# Nanobody mutations against At2g32090

An arginine on a helix of the flowering-plant protein At2g32090/F22D22.16 sat at the heart of the site, where the starting nanobody (VHH) surrounded it with framework and CDR side chains. All structures and binding effects here came from a model, and nothing was tested at the bench.

Target sequence: MASLGHIARESSDITRLAQFYKEVFGFEEIESPDFGDLQVVWLNLPGAFAMHIIQRNPSTNLPEGPYSATSAVKDPSHLPMGHHICFSVPNFDSFLHSLKEKGIETFQKSLPDGKVKQVFFFDPDGNGLEVASRS

Starting nanobody: QVQLQESGGGLVQAGGSLRLSCAASGSISSTGVMTWYRQAPGKQREWVATMYGSSWALYASSVEGRFTLSRDNAKNTVYLQMNSLKPEDTAVYYCNLLQGGVDYWGQGTQVTVSS

This is the structural model for those sequences.
Amino acid sequence: MASLGHIARESSDITRLAQFYKEVFGFEEIESPDFGDLQVVWLNLPGAFAMHIIQRNPSTNLPEGPYSATSAVKDPSHLPMGHHICFSVPNFDSFLHSLKEKGIETFQKSLPDGKVKQVFFFDPDGNGLEVASRS
Amino acid sequence: QVQLQESGGGLVQAGGSLRLSCAASGSISSTGVMTWYRQAPGKQREWVATMYGSSWALYASSVEGRFTLSRDNAKNTVYLQMNSLKPEDTAVYYCNLLQGGVDYWGQGTQVTVSS
């Protein structure tokens, strides 16, 4: 049975992006290999998966995600039809409240039966995120 | 296109305070991320603080508790209040806006903390 090992993200500032995931989702920084001139930060979400954040380098042709980093879409209401990663959290309402206290722009959605709650937002580099709860 | 202008740098004695400003020429979007960096002579540029949302900021451990970010949306301006300054805070401070996948940079403002 396969399991999700890691997700990779390119960022213009690996520290800035890492701090966001540590504070919002509880990722922990872990030791990474030395890749020489390629700067990275490795994060782990305990019991789930790892995230590898890679420093954007103008001298390399890295296959970054152009509409995650350079997309003209800045409105979270477009994310249900767009690329995103969904996280589950222990308490949806508490998590949503924390996003609003932080002043992060969100788009909330519920299925008609009220059994699924969703909130969509972006990380600092414009990658799409969802947090969902099922009952 | 956005242009950034830093101001408020200067010479101050250790223990003093300065307030840096970063004014943007255009609108800062709700997803725009404002960051302060600094670079001391002979050192690499380092991350100081980022305002991730309209009211939420995180700080490097070297400045936490002493520096505070704030934002005035009506003026398209972000402020860095620097208290309890140390000679180690001496650097050129740069403002950055990440918006629409593009990093915009100011030209920097010099902060010098004398002992």
């Amino acid at each position: 049975m396969a399991s999700l090992g890691h997700i990779a993200r390119e960022s213009s500032d690996i520290t800035r992006l890492a701090q966001f995931y540590k504070e919002v989702f509880g990722f922990e920084e872990i030791e990474s290999p030395d890749f020489g001139d390629l700067q990275v930060v490795w994060l782990n979400l305990p019991g789930a998966f790892a995230m590898h954040i890679i420093q954007r380098n103008p001298s390399t042709n890295l296959p970054e995600g152009p509409y995650s980093a350079t997309s003209a879409v800045k409105d979270p209401s477009h994310l249900p039809m767009g690329h995103h990663i969904c996280f589950s959290v222990p308490n949806f309402d508490s998590f949503l409240h924390s996003l609003k206290e932080k002043g992060i722009e969100t788009f909330q959605k519920s299925l008609p039966d009220g059994k699924v709650k969703q909130v969509f937002f972006f990380d600092p580099d414009g990658n799409g995120l969802e947090v969902a709860s099922r009952s | 296109q956005v242009q950034l202008q830093e101001s408020g740098g200067g010479l101050v004695q250790a223990g003093g305070s300065l307030r840096l400003s970063c004014a943007a020429s255009g609108s800062i979007s709700s997803t725009g991320v404002m960051t302060w960096y600094r670079q001391a002579p002979g050192k690499q540029r380092e991350w100081v603080a980022t305002m991730y949302g309209s009211s939420w900021a995180l700080y490097a451990s070297s400045v936490e508790g002493r520096f505070t970010l704030s934002r005035d949306n009506a003026k398209n301006t972000v402020y860095l209040q620097m208290n309890s300054l140390k000679p180690e805070d001496t650097a050129v401070y740069y403002c950055n806006l990440l918006q629409g996948g593009v990093d915009y940079w100011g030209q920097g403002t010099q902060v010098t903390v004398s002992s």

Numbering is sequential along each chain and follows no antibody scheme. Each trial mutated the parent, meaning the best design so far, and was compared with it.

## Y52G

Y52 in CDR2 packed against target R16, F20 and P124 and hydrogen-bonded to the R16 backbone. Glycine here was predicted to be strongly deleterious, and the complex could not be modelled reliably. Removing the ring probably emptied a central part of the interface.

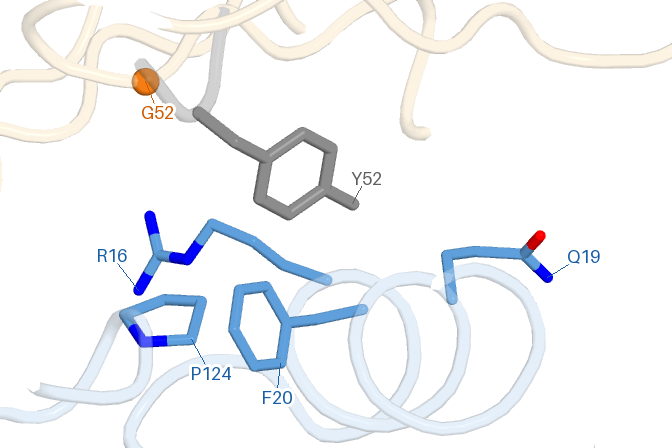
Y52G laid onto the parent's pose near target R16, F20 and P124, with the old side chain gray, the new residue orange and target residues blue. Dashes in these pictures mark polar contacts in a single prediction; the discussion ignores those that don't recur across predictions.

## S55D and L98K

S55 in CDR2 hydrogen-bonded to the backbone of target E101, while L98 in CDR3 lay against target R16 and D125. Predicted binding was far weaker, with no dependable pose. Each mutation put a charge near a like one, so either could have been responsible.

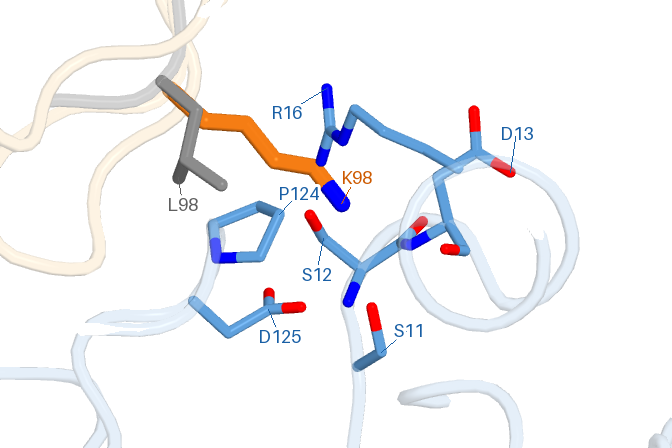
L98K laid onto the parent's pose near target R16 and D125.

## V102S

V102 in CDR3 had no lasting contact with the target. The serine variant was a much poorer predicted binder, and its placement was uncertain. The contacts did not explain this.

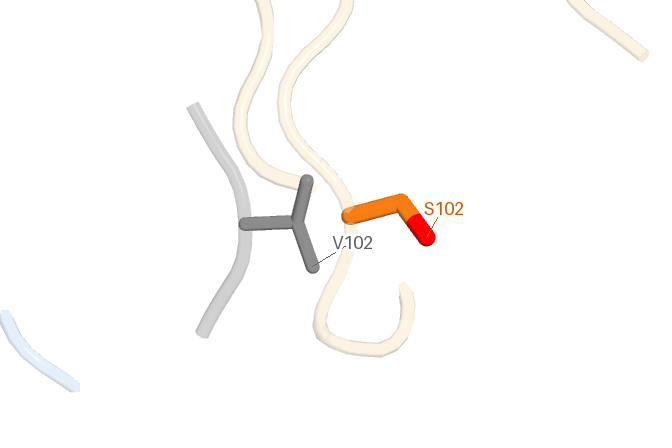
V102S, with no target residue close enough to draw.

## S54D

The backbone of S54 in CDR2 hydrogen-bonded to that of target G103. With aspartate, predicted binding fell sharply and no convincing pose emerged. A carboxylate may have been unwelcome so near the target's backbone carbonyls.

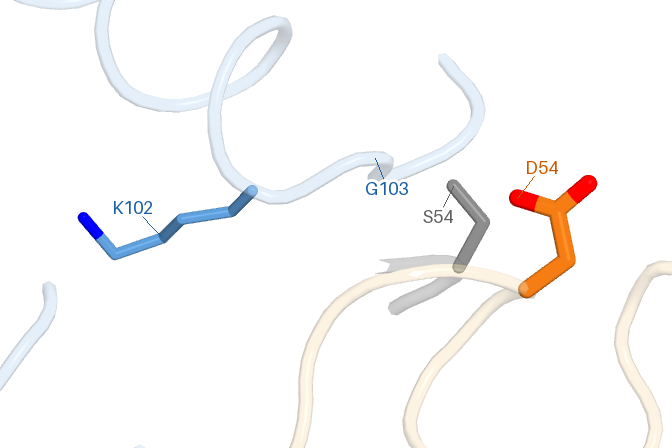
S54D beside target K102 and G103.

## L58S and G100D

L58 in CDR2 rested on target Q19 and E23, and G100 in CDR3 grazed target A69, T70 and K74. Together the mutations were predicted to be beneficial, and both were carried forward.

S58 hydrogen-bonded to Q19 and E23, polar partners plausibly better suited to a hydroxyl than to leucine. D100 stayed peripheral. Binder W56 also gained a hydrogen bond to E23, and binder S55 a backbone bond to target K102. Neither mutation was tested alone.

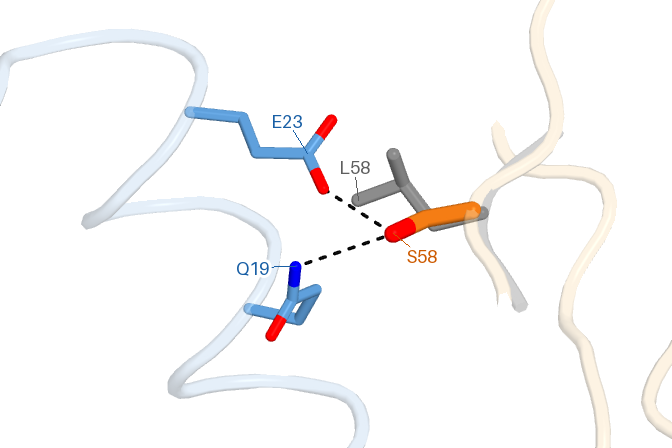
L58S beside target Q19 and E23.

## G101W

G101 in CDR3 only brushed target R56 and Y67. Tryptophan made for a far poorer predicted binder. It packed widely, including on target S68, A69, K74 and P124, but binder S30, V33 and S54 lost their respective contacts with target E105, P124 and G103. The bulky ring seemed to shift the nanobody at the expense of its existing fit.

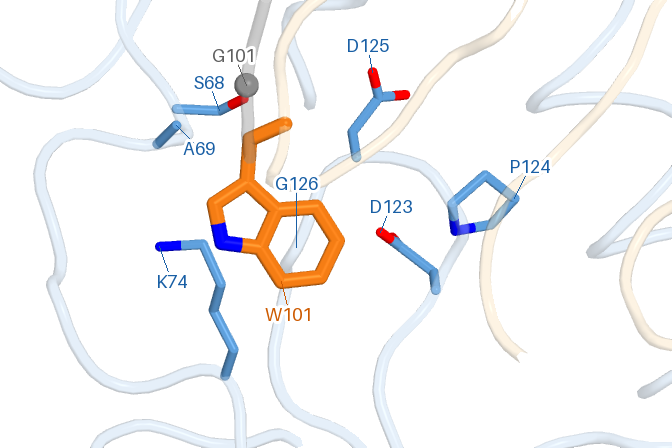
G101W among target S68, A69, K74 and P124.

## T35F

T35 in CDR1 made only marginal contact with target R16 in this parent. Phenylalanine was predicted to be highly deleterious and left the binding mode unresolved. There was probably no room for a ring in the crowded space around the arginine.

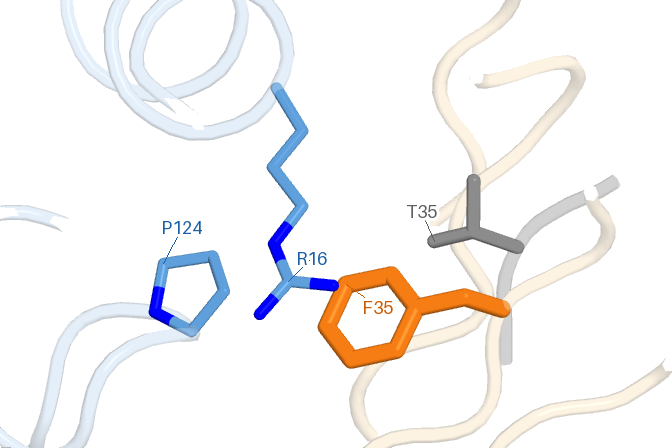
T35F near target R16 and P124.

## D103Y

D103 in CDR3 formed a salt bridge with target R16 and a hydrogen bond with target S12. Predicted binding was much weaker with tyrosine, and no reliable complex was found. The likely cost was the loss of the arginine's counter-charge.

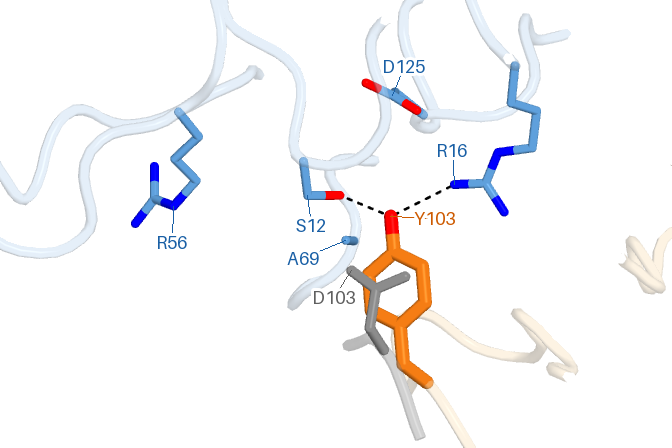
D103Y near target S12 and R16.

## W56F

W56 in CDR2 packed against target F20, E23, V24, K102 and I104, hydrogen-bonding to E23 and, through its backbone, to K102. The phenylalanine variant was a better predicted binder and became the parent.

F56 kept the backbone bond and most of the packing, but lost the hydrogen bond to E23 and, in this model, the I104 contact. A smaller, wholly nonpolar ring may have sat more easily in this largely hydrophobic pocket.

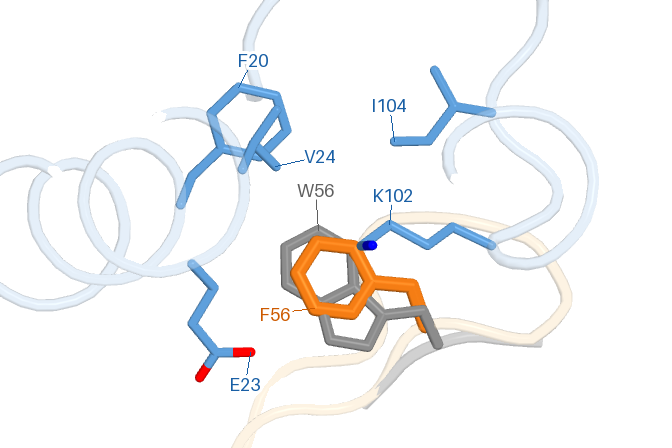
W56F among target F20, E23, V24, K102 and I104.

## F56Y

Next, the F56 ring lying against target F20, E23, V24 and K102 received a hydroxyl. The mutation was predicted to be severely deleterious.

Y56 hydrogen-bonded to E23 but no longer packed on V24. At target R16, binder T35 gained a hydrogen bond, while binder Y37 and N96 lost theirs and Y52 lost its packing. Accommodating the hydroxyl may have displaced the ring and disturbed the wider interface.

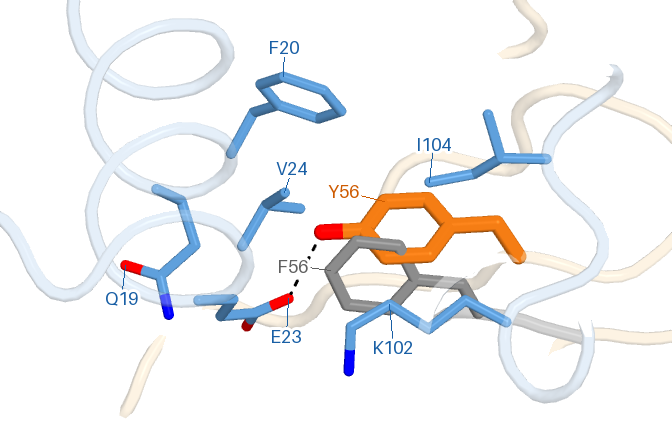
F56Y among target F20, E23, V24 and K102.

## L98M and G101S

In CDR3, L98 packed on target R16 and D125, and G101 lightly touched target R56 and T70. The double mutant was a far poorer predicted binder with no trustworthy pose. The loop may have needed leucine's shape or glycine's flexibility, but the two effects could not be separated.

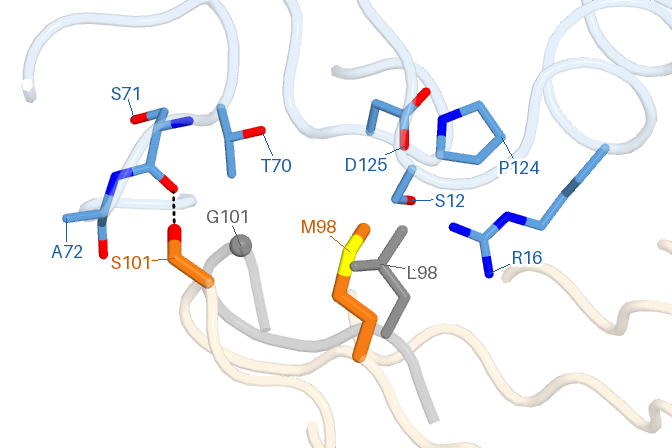
L98M and G101S near target R16, T70 and D125.

## G53N

G53 in CDR2 scarcely reached target K102 and G103. Predicted binding was stronger with asparagine, and the mutation was kept.

N53 packed on G103 and hydrogen-bonded to the backbones of K102 and G103, suggesting that its amide suited the exposed main chain where the target helix ends. Binder V33 moved from target P124 to R16, and binder Y52 gained a bond to the target F20 backbone. Hydrogen bonds from binder S30 to target E105 and from binder Y37 to R16 were lost.

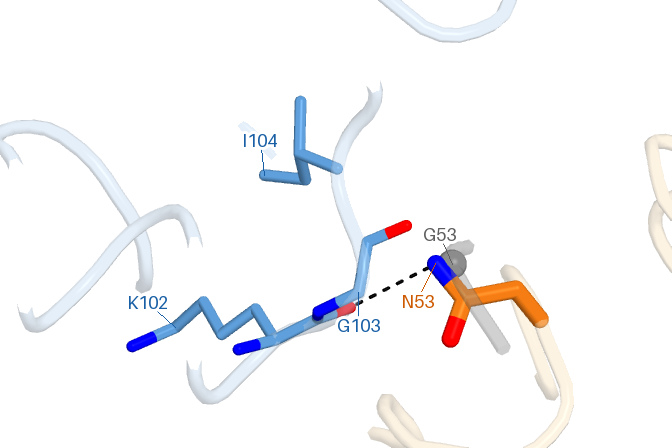
G53N beside target K102, G103 and I104.

## S58G

S58 hydrogen-bonded to target Q19 and E23 and also packed on E23. Glycine gave weaker predicted binding. It made no persistent target contact, which supported a useful role for the serine hydroxyl.

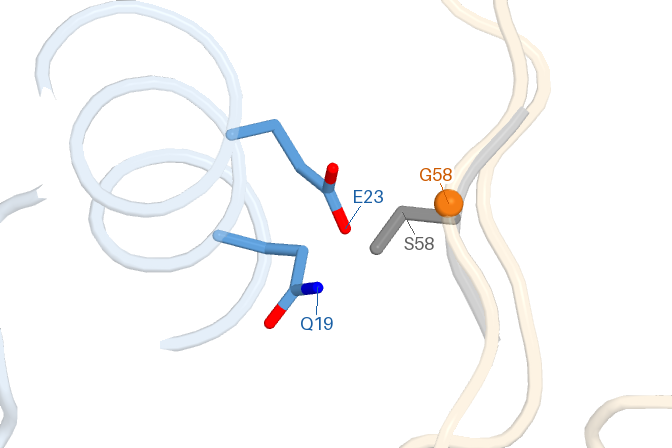
S58G beside target Q19 and E23.

## N96S and L98V

Both CDR3 residues met target R16, N96 through a hydrogen bond and L98 through packing. Shortening them together was predicted to be strongly deleterious. V98 still packed on R16, whereas S96 lost steady contact. The missing hydrogen bond was a plausible cause, though valine could also have contributed.

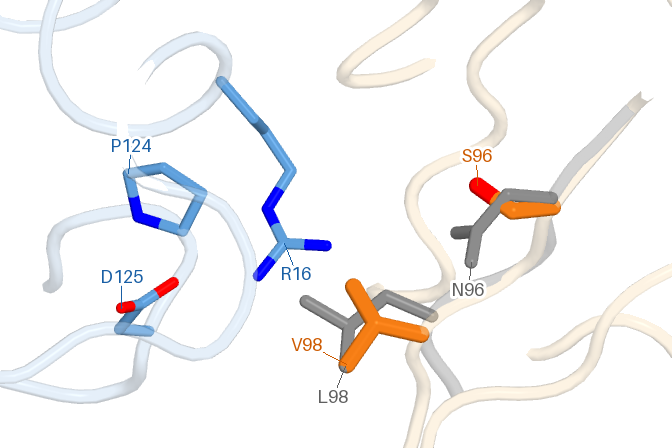
N96S and L98V near target R16, P124 and D125.

## Y52L and L98F

Binder Y52 hydrogen-bonded to the backbones of target R16 and F20 and packed on F20 and P124, while binder L98 lay against R16. Predicted binding dropped steeply, and the model settled on no clear pose. Leucine could not supply tyrosine's hydroxyl, and phenylalanine may have crowded the arginine. Either might have sufficed.

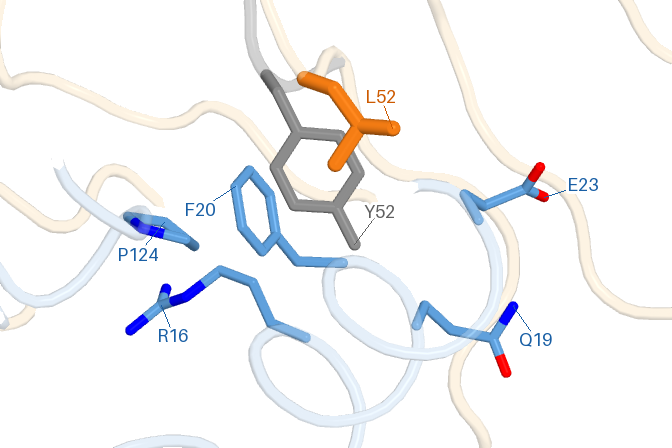
Y52L laid onto the parent's pose near target R16, F20 and P124.

## N53G and L98R

Binder N53 bonded to the backbones of target K102 and G103, and binder L98 packed on target R16. This pair yielded a much poorer predicted binder.

G53 lost those bonds, and several other contacts reverted to their state before G53N. R98 hydrogen-bonded to the target D125 backbone but brought positive charge close to target R16 and R56. Repulsion probably compounded the loss of the asparagine.

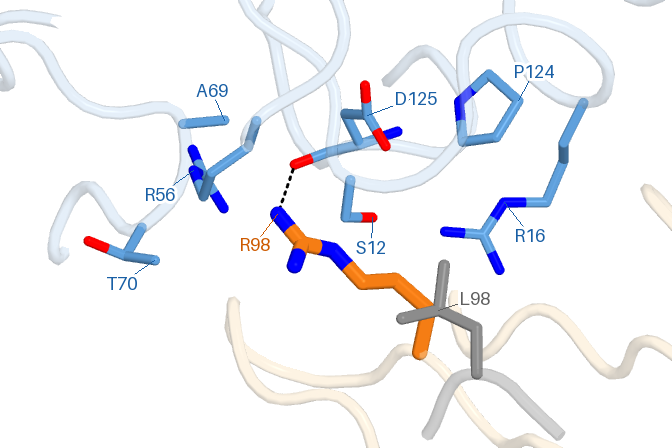
L98R near target R16, R56 and D125.

## The resulting design and the target's preferences

The best design carried G53N, W56F, L58S and G100D. It was a far better predicted binder than the starting nanobody, with a confidently modelled interface.

Final nanobody: QVQLQESGGGLVQAGGSLRLSCAASGSISSTGVMTWYRQAPGKQREWVATMYNSSFASYASSVEGRFTLSRDNAKNTVYLQMNSLKPEDTAVYYCNLLQDGVDYWGQGTQVTVSS

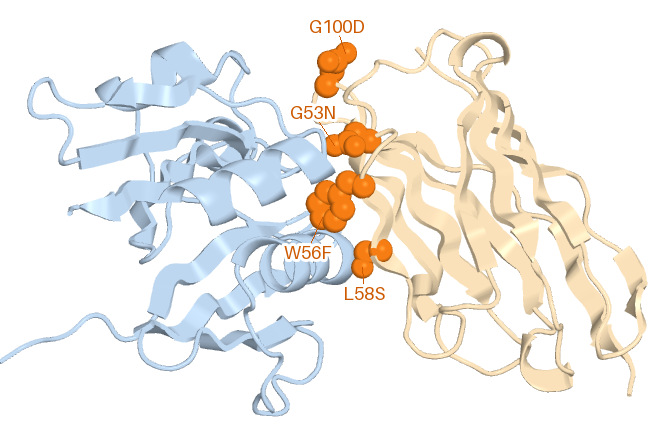
The final complex, with the target pale blue, the binder pale orange and the side chains that differ from the start as orange spheres.

Around target R16, the predictions favored a counter-charge at binder position 103, a small residue at 35 and tyrosine at 52, which also reached target F20 and P124. They supported keeping the N96 hydrogen bond and L98 packing, although those positions were only changed in pairs. Framework Y37 and W47 extended the interface to target D13, T15 and Q19.

In CDR2, they favored phenylalanine at 56 for the pocket by target F20 and V24, asparagine at 53 for the target backbone at K102 and G103, and serine at 58 for target Q19 and E23.

They argued against bulky rings at binder positions 35 and 101, tyrosine at 56, aspartate at 54 and probably positive charge at 98. Binder V102 was best left alone despite lacking steady target contact, and added contacts were no help when the existing fit was disturbed.